# A nanobody against a GntR-family regulator

The target is a GntR-family regulatory protein from Micromonospora, or possibly one domain of it. The site is a largely helical surface bordered by strand and loop residues, and the binder is a nanobody (VHH).

Target sequence: MPRVSDRQRIAQDIRDKISSGEYAPGDKLPSLREMIAQYGVSAEPVRSALLILQAEGLIEGHQGKGTYVTPRPEHR

Starting binder sequence: QVQLQESGGGLVQPGGSLRLSCAASGFTFSDYLMSWVRQAPGEGREWVSVISPNGGETYYVDSVKGRFTIARDNVKNTLYLLMDSLKSDDTAVYYCAKKGRKGDERVKIYWGQGTQVTVSS

In silico complex, binder last:
């Protein structure tokens, strides 16, 4: 199989966890430091993955508080 | 009210370069991340590149990394995509995209009309 970049692999892993419900609407994602450790990468691929997920509307950042899965209807 | 207008597309030969622009109005441009998204005939939309509100963070899909550069001018409210070393696989309509605020509990994405990029010999 073709090699997938770290940023794409990380983005896809988080998408899958949101889709399966492992990360539920409104959940806080692991910190940048925790993700660096979890995925065994430097900070840049993690930041890039989080950026595309924000652009897709799946997560949102809260300045100084971390990154959260975007809330969904009727469970607000 | 949100308006996004892409320009700068055209016909180029493989190996050529283009600079796409997106003029933005109807919102505070510097508060939002911005994206370039492309769609080739018969295919779904692909996020090509994303830039953070202050321009400090970027994302590129693997197929364009090293060849394309996203940039923004928050004074002129304009988003750019500098495209080098163009390949036939880059042929697509390119859209400027903005994520909206949740108003009715759905995330909304705003698109421009797009600009055609065609890479052929």
């Amino acid at each position: 199989m073709p090699r997938v970049s770290d940023r794409q692999r990380i983005a896809q892993d988080i998408r899958d966890k949101i889709s399966s419900g492992e990360y539920a609407p409104g959940d806080k994602l692991p910190s940048l430091r925790e993700m660096i450790a979890q995925y065994g990468v430097s900070a840049e691929p993690v930041r890039s993955a989080l950026l595309i997920l924000q652009a897709e509307g799946l997560i949102e950042g809260h300045q100084g508080k971390g990154t959260y899965v975007t809330p969904r209807p009727e469970h607000r | 009210q949100v308006q996004l207008q892409e320009s700068g597309g055209g016909l180029v030969q493989p190996g050529g370069s283009l600079r796409l622009s997106c003029a933005a109005s109807g919102f505070t441009f510097s508060d939002y991340l911005m994206s370039w998204v492309r769609q080739a005939p018969g295919e779904g939309r692909e996020w090509v590149s994303v830039i953070s509100p202050n321009g400090g963070e970027t994302y590129y899909v693997d197929s364009v990394k090293g060849r394309f550069t996203i940039a923004r001018d928050n004074v002129k409210n304009t988003l750019y995509l500098l495209m080098d070393s163009l390949k036939s696989d880059d042929t697509a309509v390119y859209y400027c995209a903005k994520k909206g605020r949740k108003g009715d509990e759905r995330v909304k994405i705003y698109w421009g009309q797009g600009t055609q990029v065609t890479v052929s010999s």

Nothing here is measured in a lab: the structures are computed, and each effect is judged from the predicted interface. Numbering runs sequentially along each chain, with no antibody scheme. Each design is made from, and compared with, the best design so far.

## The helical face and its rim

Is the interaction likely to be reinforced by mutating the binder's Val50 to Glu and Thr58 to Ser? In CDR2, Val50 rests against target Leu51, Ile52 and Ala55, while Thr58 makes a backbone hydrogen bond to target Ser48.

No, it is likely undermined severely, and the binder cannot be placed reliably. Burying a charge among hydrophobic residues is a plausible cause, though the mutations are not separated.

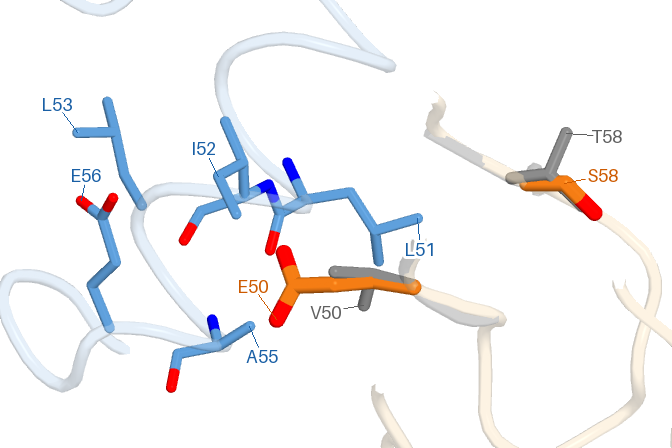
Val50 to Glu and Thr58 to Ser overlaid on the earlier pose, with old side chains gray, new ones orange, and target residues including Leu51, Ile52 and Ala55 blue. Only one of the repeated predictions is pictured each time, with dashes for its possible hydrogen bonds; the discussion ignores those that don't recur across predictions.

What does Leu33 to Trp do to the strength of the complex? This CDR1 leucine lies against target Gln54 and Ala55.

It is predicted to weaken it greatly, leaving no dependable binding mode. Tryptophan is probably too large for the space beside the helix.

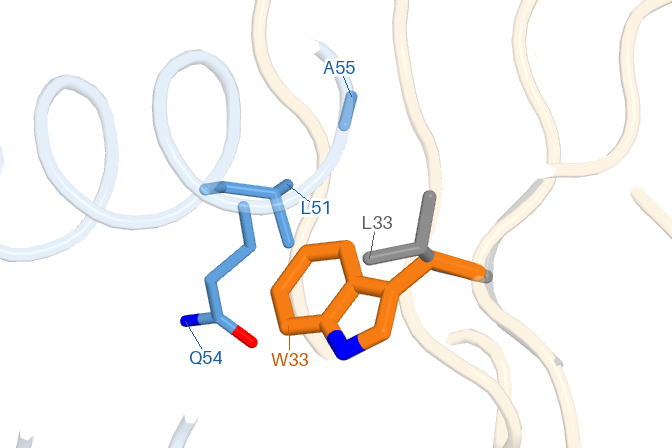
Leu33 to Trp overlaid on the earlier pose, beside target Leu51, Gln54 and Ala55.

Would Gly56 to Asp with Glu105 to Arg be a gain or a loss for binding? Gly56 in CDR2 has no consistent target contact, and Glu105 in CDR3 grazes target Arg72.

A large predicted loss, with the binder's position uncertain. Such sparse contacts do not explain it.

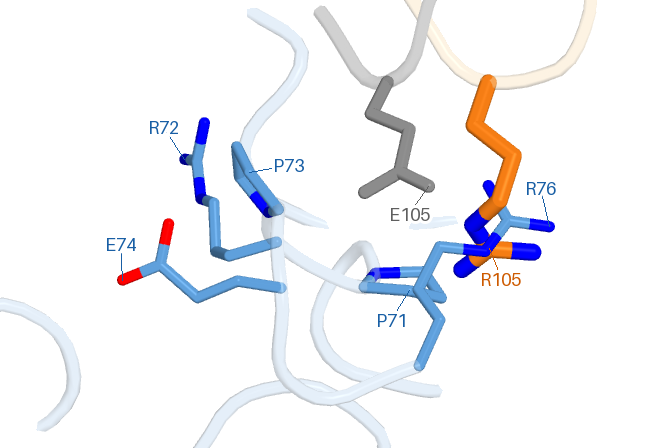
Glu105 to Arg overlaid on the earlier pose, near target Arg72, Glu74 and Arg76.

What consequence do Thr58 to Val and Tyr59 to His have for binding? Thr58 has its backbone bond to target Ser48, and Tyr59 leans on target Arg7 and Ile52.

Predicted binding becomes much weaker, and no clear arrangement emerges. Histidine may cover those residues less well than tyrosine, although the valine could contribute.

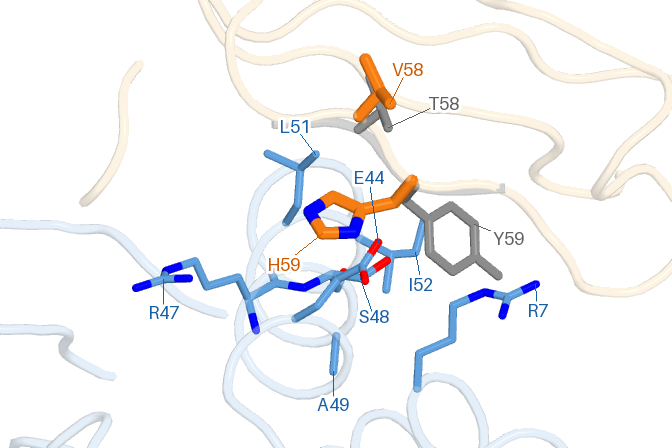
Tyr59 to His and Thr58 to Val overlaid on the earlier pose, with target Arg7, Ser48 and Ile52.

Is the interaction likely to be reinforced by Thr58 to Tyr and Val107 to Asp? Thr58 bonds to target Ser48, while Val107 in CDR3 brushes target Gly57 and Thr70.

No, it is likely left about as is, and the starting design stays. Tyr58 retains the backbone bond, which needs no particular side chain, and Asp107 meets target Pro73.

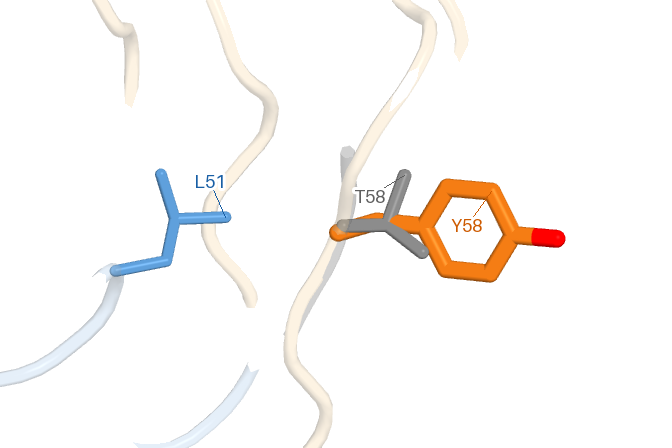
Thr58 to Tyr beside target Leu51.

## CDR2 and the target's C-terminal stretch

What does Ile51 to Asp do to the strength of the complex? The binder's Ile51 makes only glancing contact with the target's Leu51.

It weakens the modelled complex, whose geometry becomes uncertain. This position usually points into a nanobody's core, so a charge may unsettle CDR2.

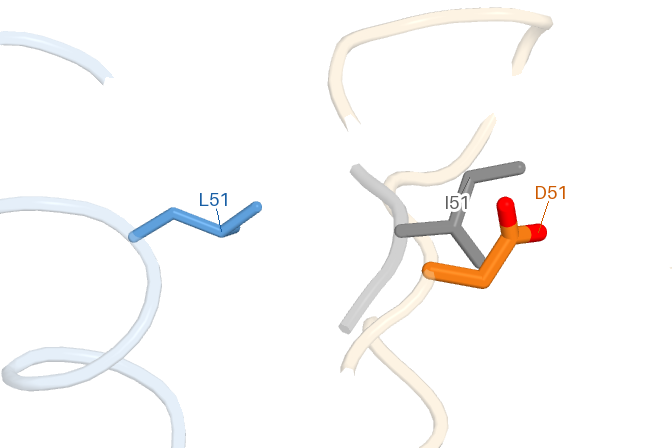
Binder Ile51 to Asp beside target Leu51.

Would Ile51 to Leu, at that same glancing contact, be a gain or a loss for binding?

A predicted gain, and this becomes the best design so far. The new leucine still only skims the target's Leu51, so contacts do not explain the improvement. It may support CDR2 better from within.

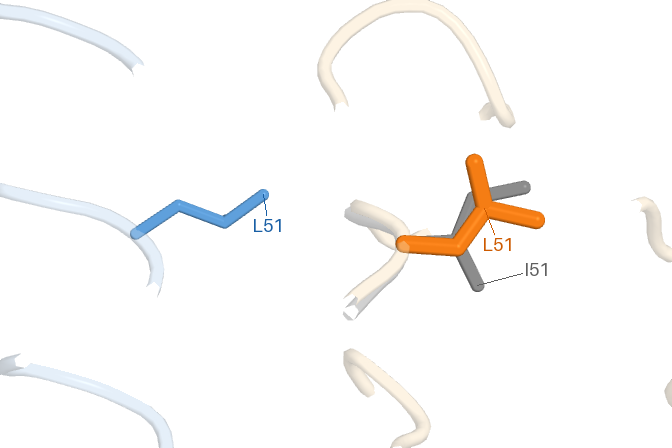
Binder Ile51 to Leu beside target Leu51.

What consequence do Ser52 to Glu and Asp104 to Gly have for binding? Ser52 lightly touches target Leu51, and Asp104 forms a salt bridge with target Arg76.

Binding is expected to become far weaker, and the binder finds no convincing position. Glycine cannot make the salt bridge, and glutamate may crowd the helix; either could matter.

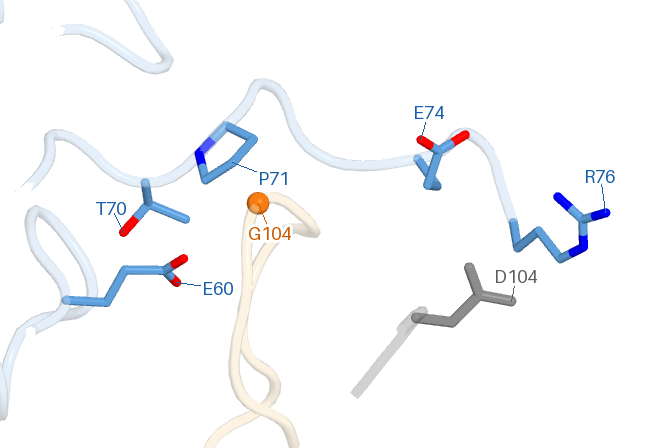
Asp104 to Gly overlaid on the earlier pose, near target Glu60, Glu74 and Arg76.

Is the interaction likely to be reinforced by Tyr59 to Ile and Val107 to Tyr? Tyr59 lies across target Arg7 and Ile52, and Val107 now sits against target Pro73.

No, it is likely undermined badly, with no trustworthy structure to inspect. Losing the ring at 59 and adding bulk at 107 are both possible causes.

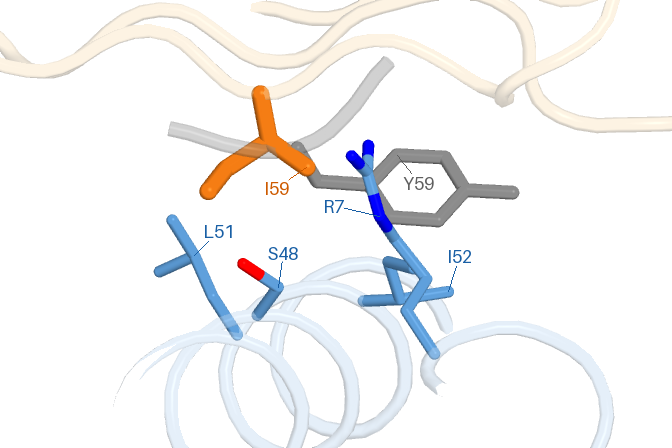
Tyr59 to Ile among target Arg7, Ser48, Leu51 and Ile52.

What does Tyr59 to Ile do to the strength of the complex when paired with Asp104 to Asn? The ring contacts target Arg7 and Ile52, and the acid pairs with target Arg76.

The pair sharply weakens it in the prediction, leaving the docking unresolved. Replacing Tyr59 has repeatedly gone with a large loss, which suggests the ring matters, though it is never mutated alone.

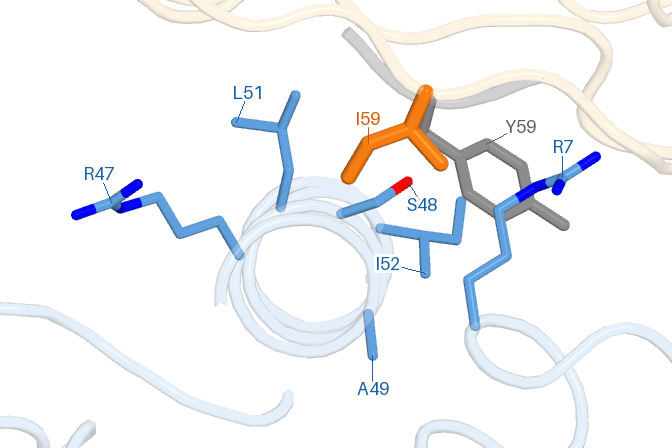
Tyr59 to Ile overlaid on the earlier pose, with target Arg7, Ser48 and Ile52.

Would Thr58 to Lys be a gain or a loss for binding? The threonine's contact is its backbone bond to target Ser48.

A large computed loss, without a reliable placement. Since tyrosine was tolerated here, size alone is an unlikely cause. Positive charge may be unwelcome near a target surface bearing Arg7 and Arg47.

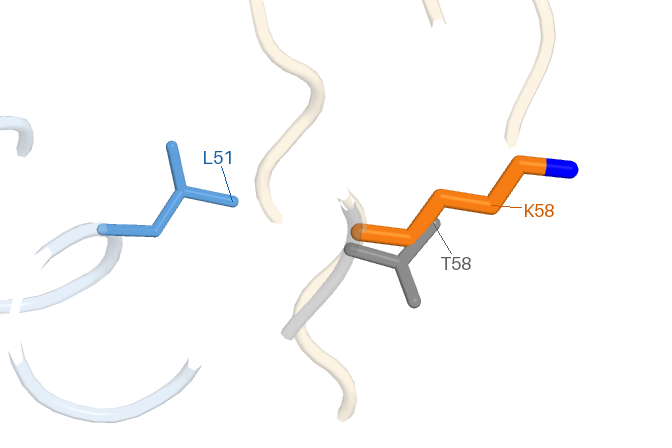
Thr58 to Lys beside target Leu51.

## CDR3 and CDR2 along the target helix

What consequence do Lys99 to Asn and Val107 to Gly have for binding? These CDR3 residues rest on target Gly57 and Pro73, respectively.

Predicted binding becomes stronger, and both mutations are carried forward. Asn99 nestles against target Ala55 and hydrogen-bonds to its backbone, while Gly107 has no lasting contact. A short polar side chain may suit the exposed backbone at the helix end, but the glycine could help too.

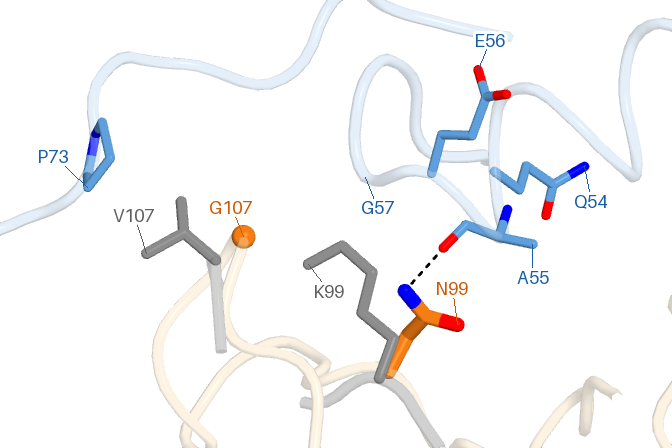
Lys99 to Asn and Val107 to Gly, with target Ala55, Gly57 and Pro73.

Is the interaction likely to be reinforced by Val50 to Trp and Glu57 to Phe? Val50 fits against target Leu51, Ile52 and Ala55, and Glu57 lies along target Arg47.

No, it is likely undermined heavily, and no credible complex appears. Tryptophan may overfill the valine's space, while phenylalanine removes an acid beside an arginine.

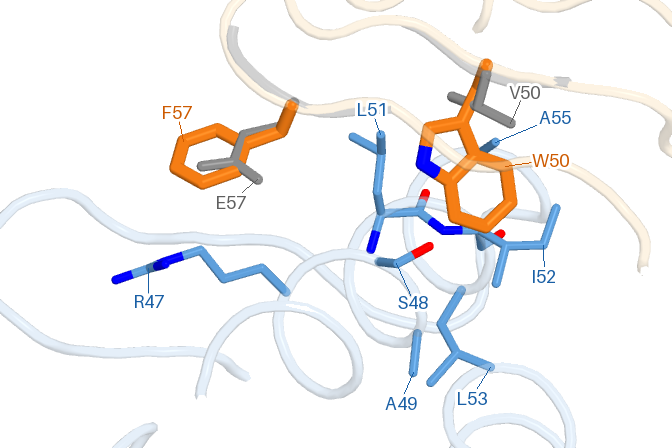
Val50 to Trp and Glu57 to Phe overlaid on the earlier pose, with target Arg47, Leu51, Ile52 and Ala55.

What does Gly107 to Ala do to the strength of the complex? The glycine has no regular partner on the target.

It weakens the predicted complex. Ala107 just reaches target Glu74, but the binder's Arg106 loses its salt bridge to target Glu60 and its contacts with target Thr70 and Pro71. Glycine probably permits a loop shape that positions its neighbor.

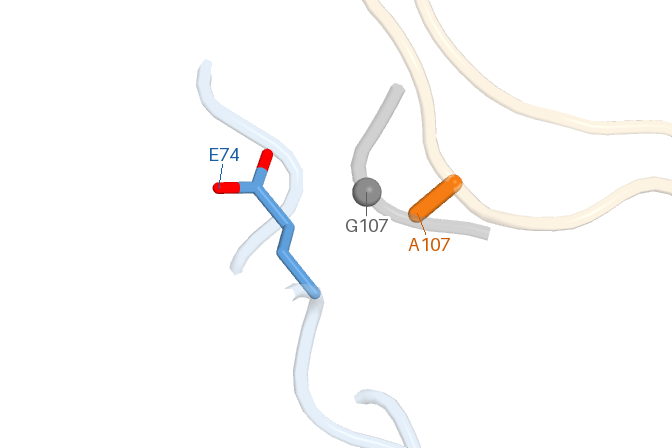
Gly107 to Ala near target Glu74.

Would Glu57 to Ile with Asn99 to Val be a gain or a loss for binding? Glu57 contacts target Arg47, and Asn99 bonds to the backbone of target Ala55.

A large predicted loss. Ile57 shifts to target Leu51, and Val99 touches target Ala55 and Gly57 without the hydrogen bond. Binder Leu33 and Ile109 gain contacts with target Leu51 and Glu56, while binder Lys65 and Arg106 lose theirs with target Arg7 and Thr70. The new packing apparently cannot replace the polar groups, though neither mutation is isolated.

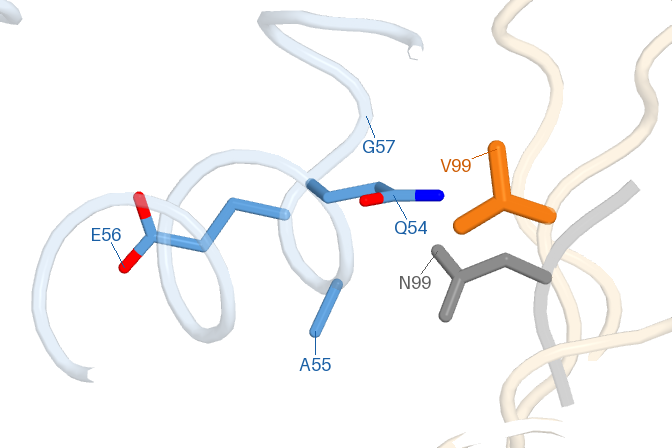
Asn99 to Val beside target Gln54, Ala55, Glu56 and Gly57.

What consequence do Ser52 to Asp and Glu57 to Asp have for binding? Ser52 grazes target Leu51, and Glu57 rests against target Arg47.

Essentially none; predicted binding is unchanged, and neither mutation is kept. Asp52 stays at the fringe, Asp57 forms a salt bridge with target Arg47, and binder Ile109 meets target Glu56. An exposed salt bridge may do little more than repay the cost of displacing water.

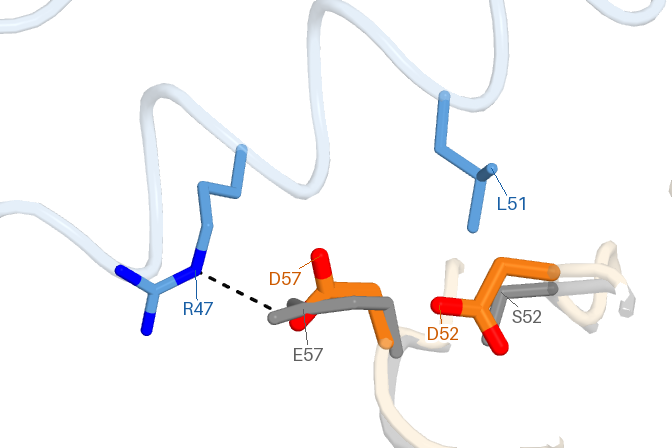
Glu57 to Asp and Ser52 to Asp, with target Arg47 and Leu51.

Is the interaction likely to be reinforced by the binder's Leu51 to Tyr and Asn99 to Tyr? The leucine skims the target's Leu51, and Asn99 bonds to the backbone of target Ala55.

No, it is likely undermined greatly, with the binder's placement in doubt. A large ring may be hard to accommodate either beneath CDR2 or at the helix end.

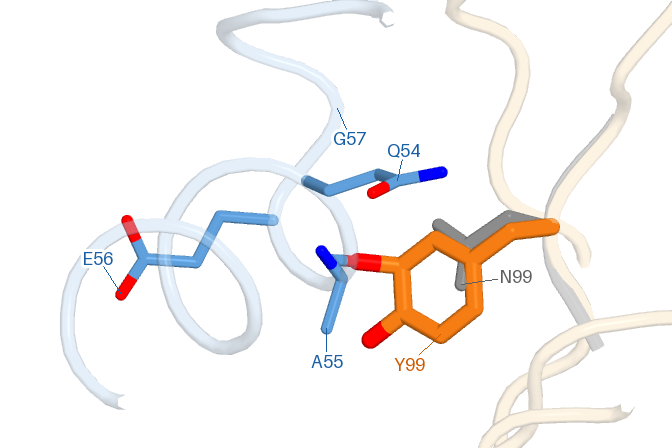
Asn99 to Tyr beside target Gln54, Ala55, Glu56 and Gly57.

What do Asn99 to Thr and Asp104 to Arg do to the strength of the complex? Asn99 holds target Ala55, while Asp104 by now has no persistent target contact.

They strengthen the modelled complex, and both join the best design so far. Thr99 preserves the contact and backbone bond with target Ala55, and Arg104 brushes target His75. Binder Asp62 gains a hydrogen bond to target Gln8, and binder Ile109 settles against target Glu56. Threonine resembles valine but has a hydroxyl, which fits a preference for a small polar residue at 99, although Arg104 may share the credit.

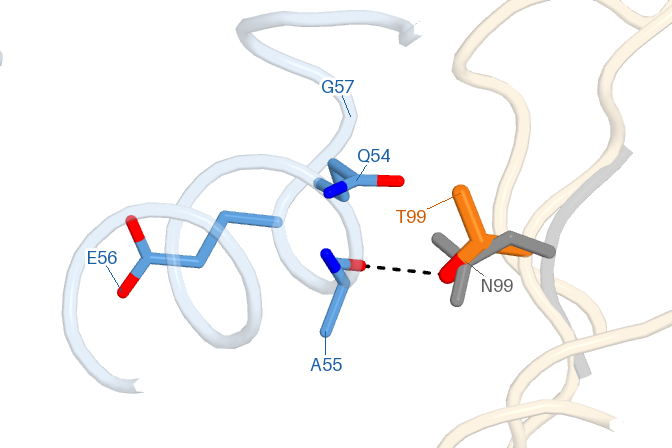
Asn99 to Thr beside target Gln54, Ala55, Glu56 and Gly57.

Would Glu105 to Asp be a gain or a loss for binding? This CDR3 glutamate now makes no sustained contact with the target.

Neither one, by prediction, and it is not kept. Asp105 also stays clear of the target, although binder Glu57 gains a salt bridge to target Arg47. Shortening an unengaged side chain while keeping its charge probably changes little.

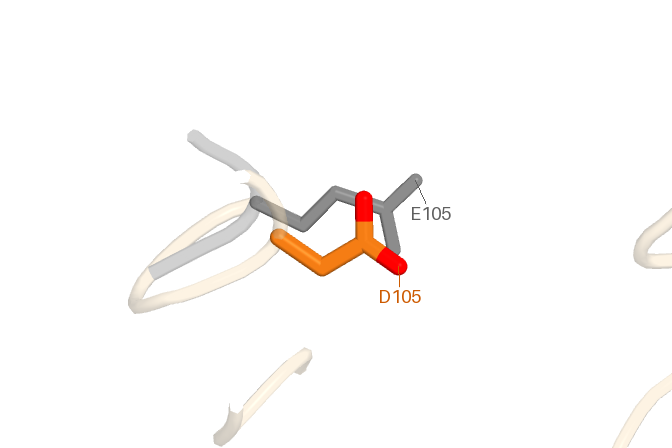
Glu105 to Asp, with no target residue close enough to draw.

## The whole interface

The best design overall carries Ile51 to Leu, Lys99 to Thr, Asp104 to Arg and Val107 to Gly. It is predicted to bind far better than the start, with a confidently modelled interface.

Final binder sequence: QVQLQESGGGLVQPGGSLRLSCAASGFTFSDYLMSWVRQAPGEGREWVSVLSPNGGETYYVDSVKGRFTIARDNVKNTLYLLMDSLKSDDTAVYYCAKTGRKGRERGKIYWGQGTQVTVSS

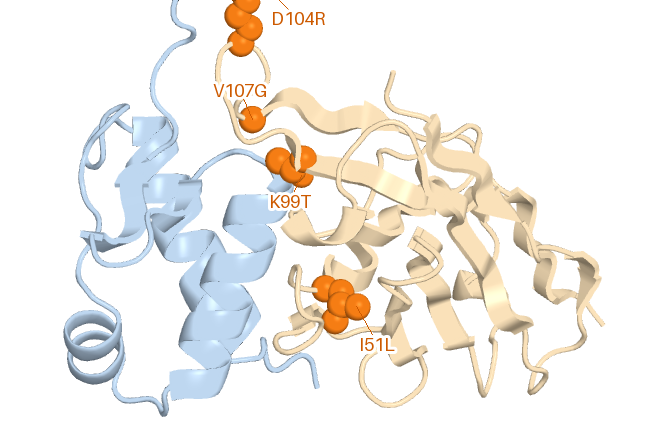
The final complex, with the target pale blue, the binder pale orange, and side chains that differ from the start as orange spheres.

The predictions favor a close hydrophobic fit over target Leu51, Ile52 and Ala55, supplied by binder Leu33, Trp47, Val50 and Tyr59. The framework also holds the target's N-terminal region: binder Asp62 bonds to Ser5, Arg7 and Gln8 there, while binder Tyr60 and Lys65 contact that arginine. These framework positions are not varied, so their preferences remain open.

Elsewhere on the binder, the predictions favor leucine at 51, an acid at 57 facing target Arg47, and a backbone bond from 58 to target Ser48. In CDR3 they favor a small hydrogen-bonding residue at 99 and glycine at 107, which appears to let Arg106 reach target Glu60. Binder Ile109 adds contact with target Glu56.

They disfavor tryptophan at binder position 33, aspartate at 51 and lysine at 58. On the less certain evidence of paired mutations, they also disfavor charge or bulk at 50, replacing Tyr59, and a purely hydrophobic or bulky residue at 99.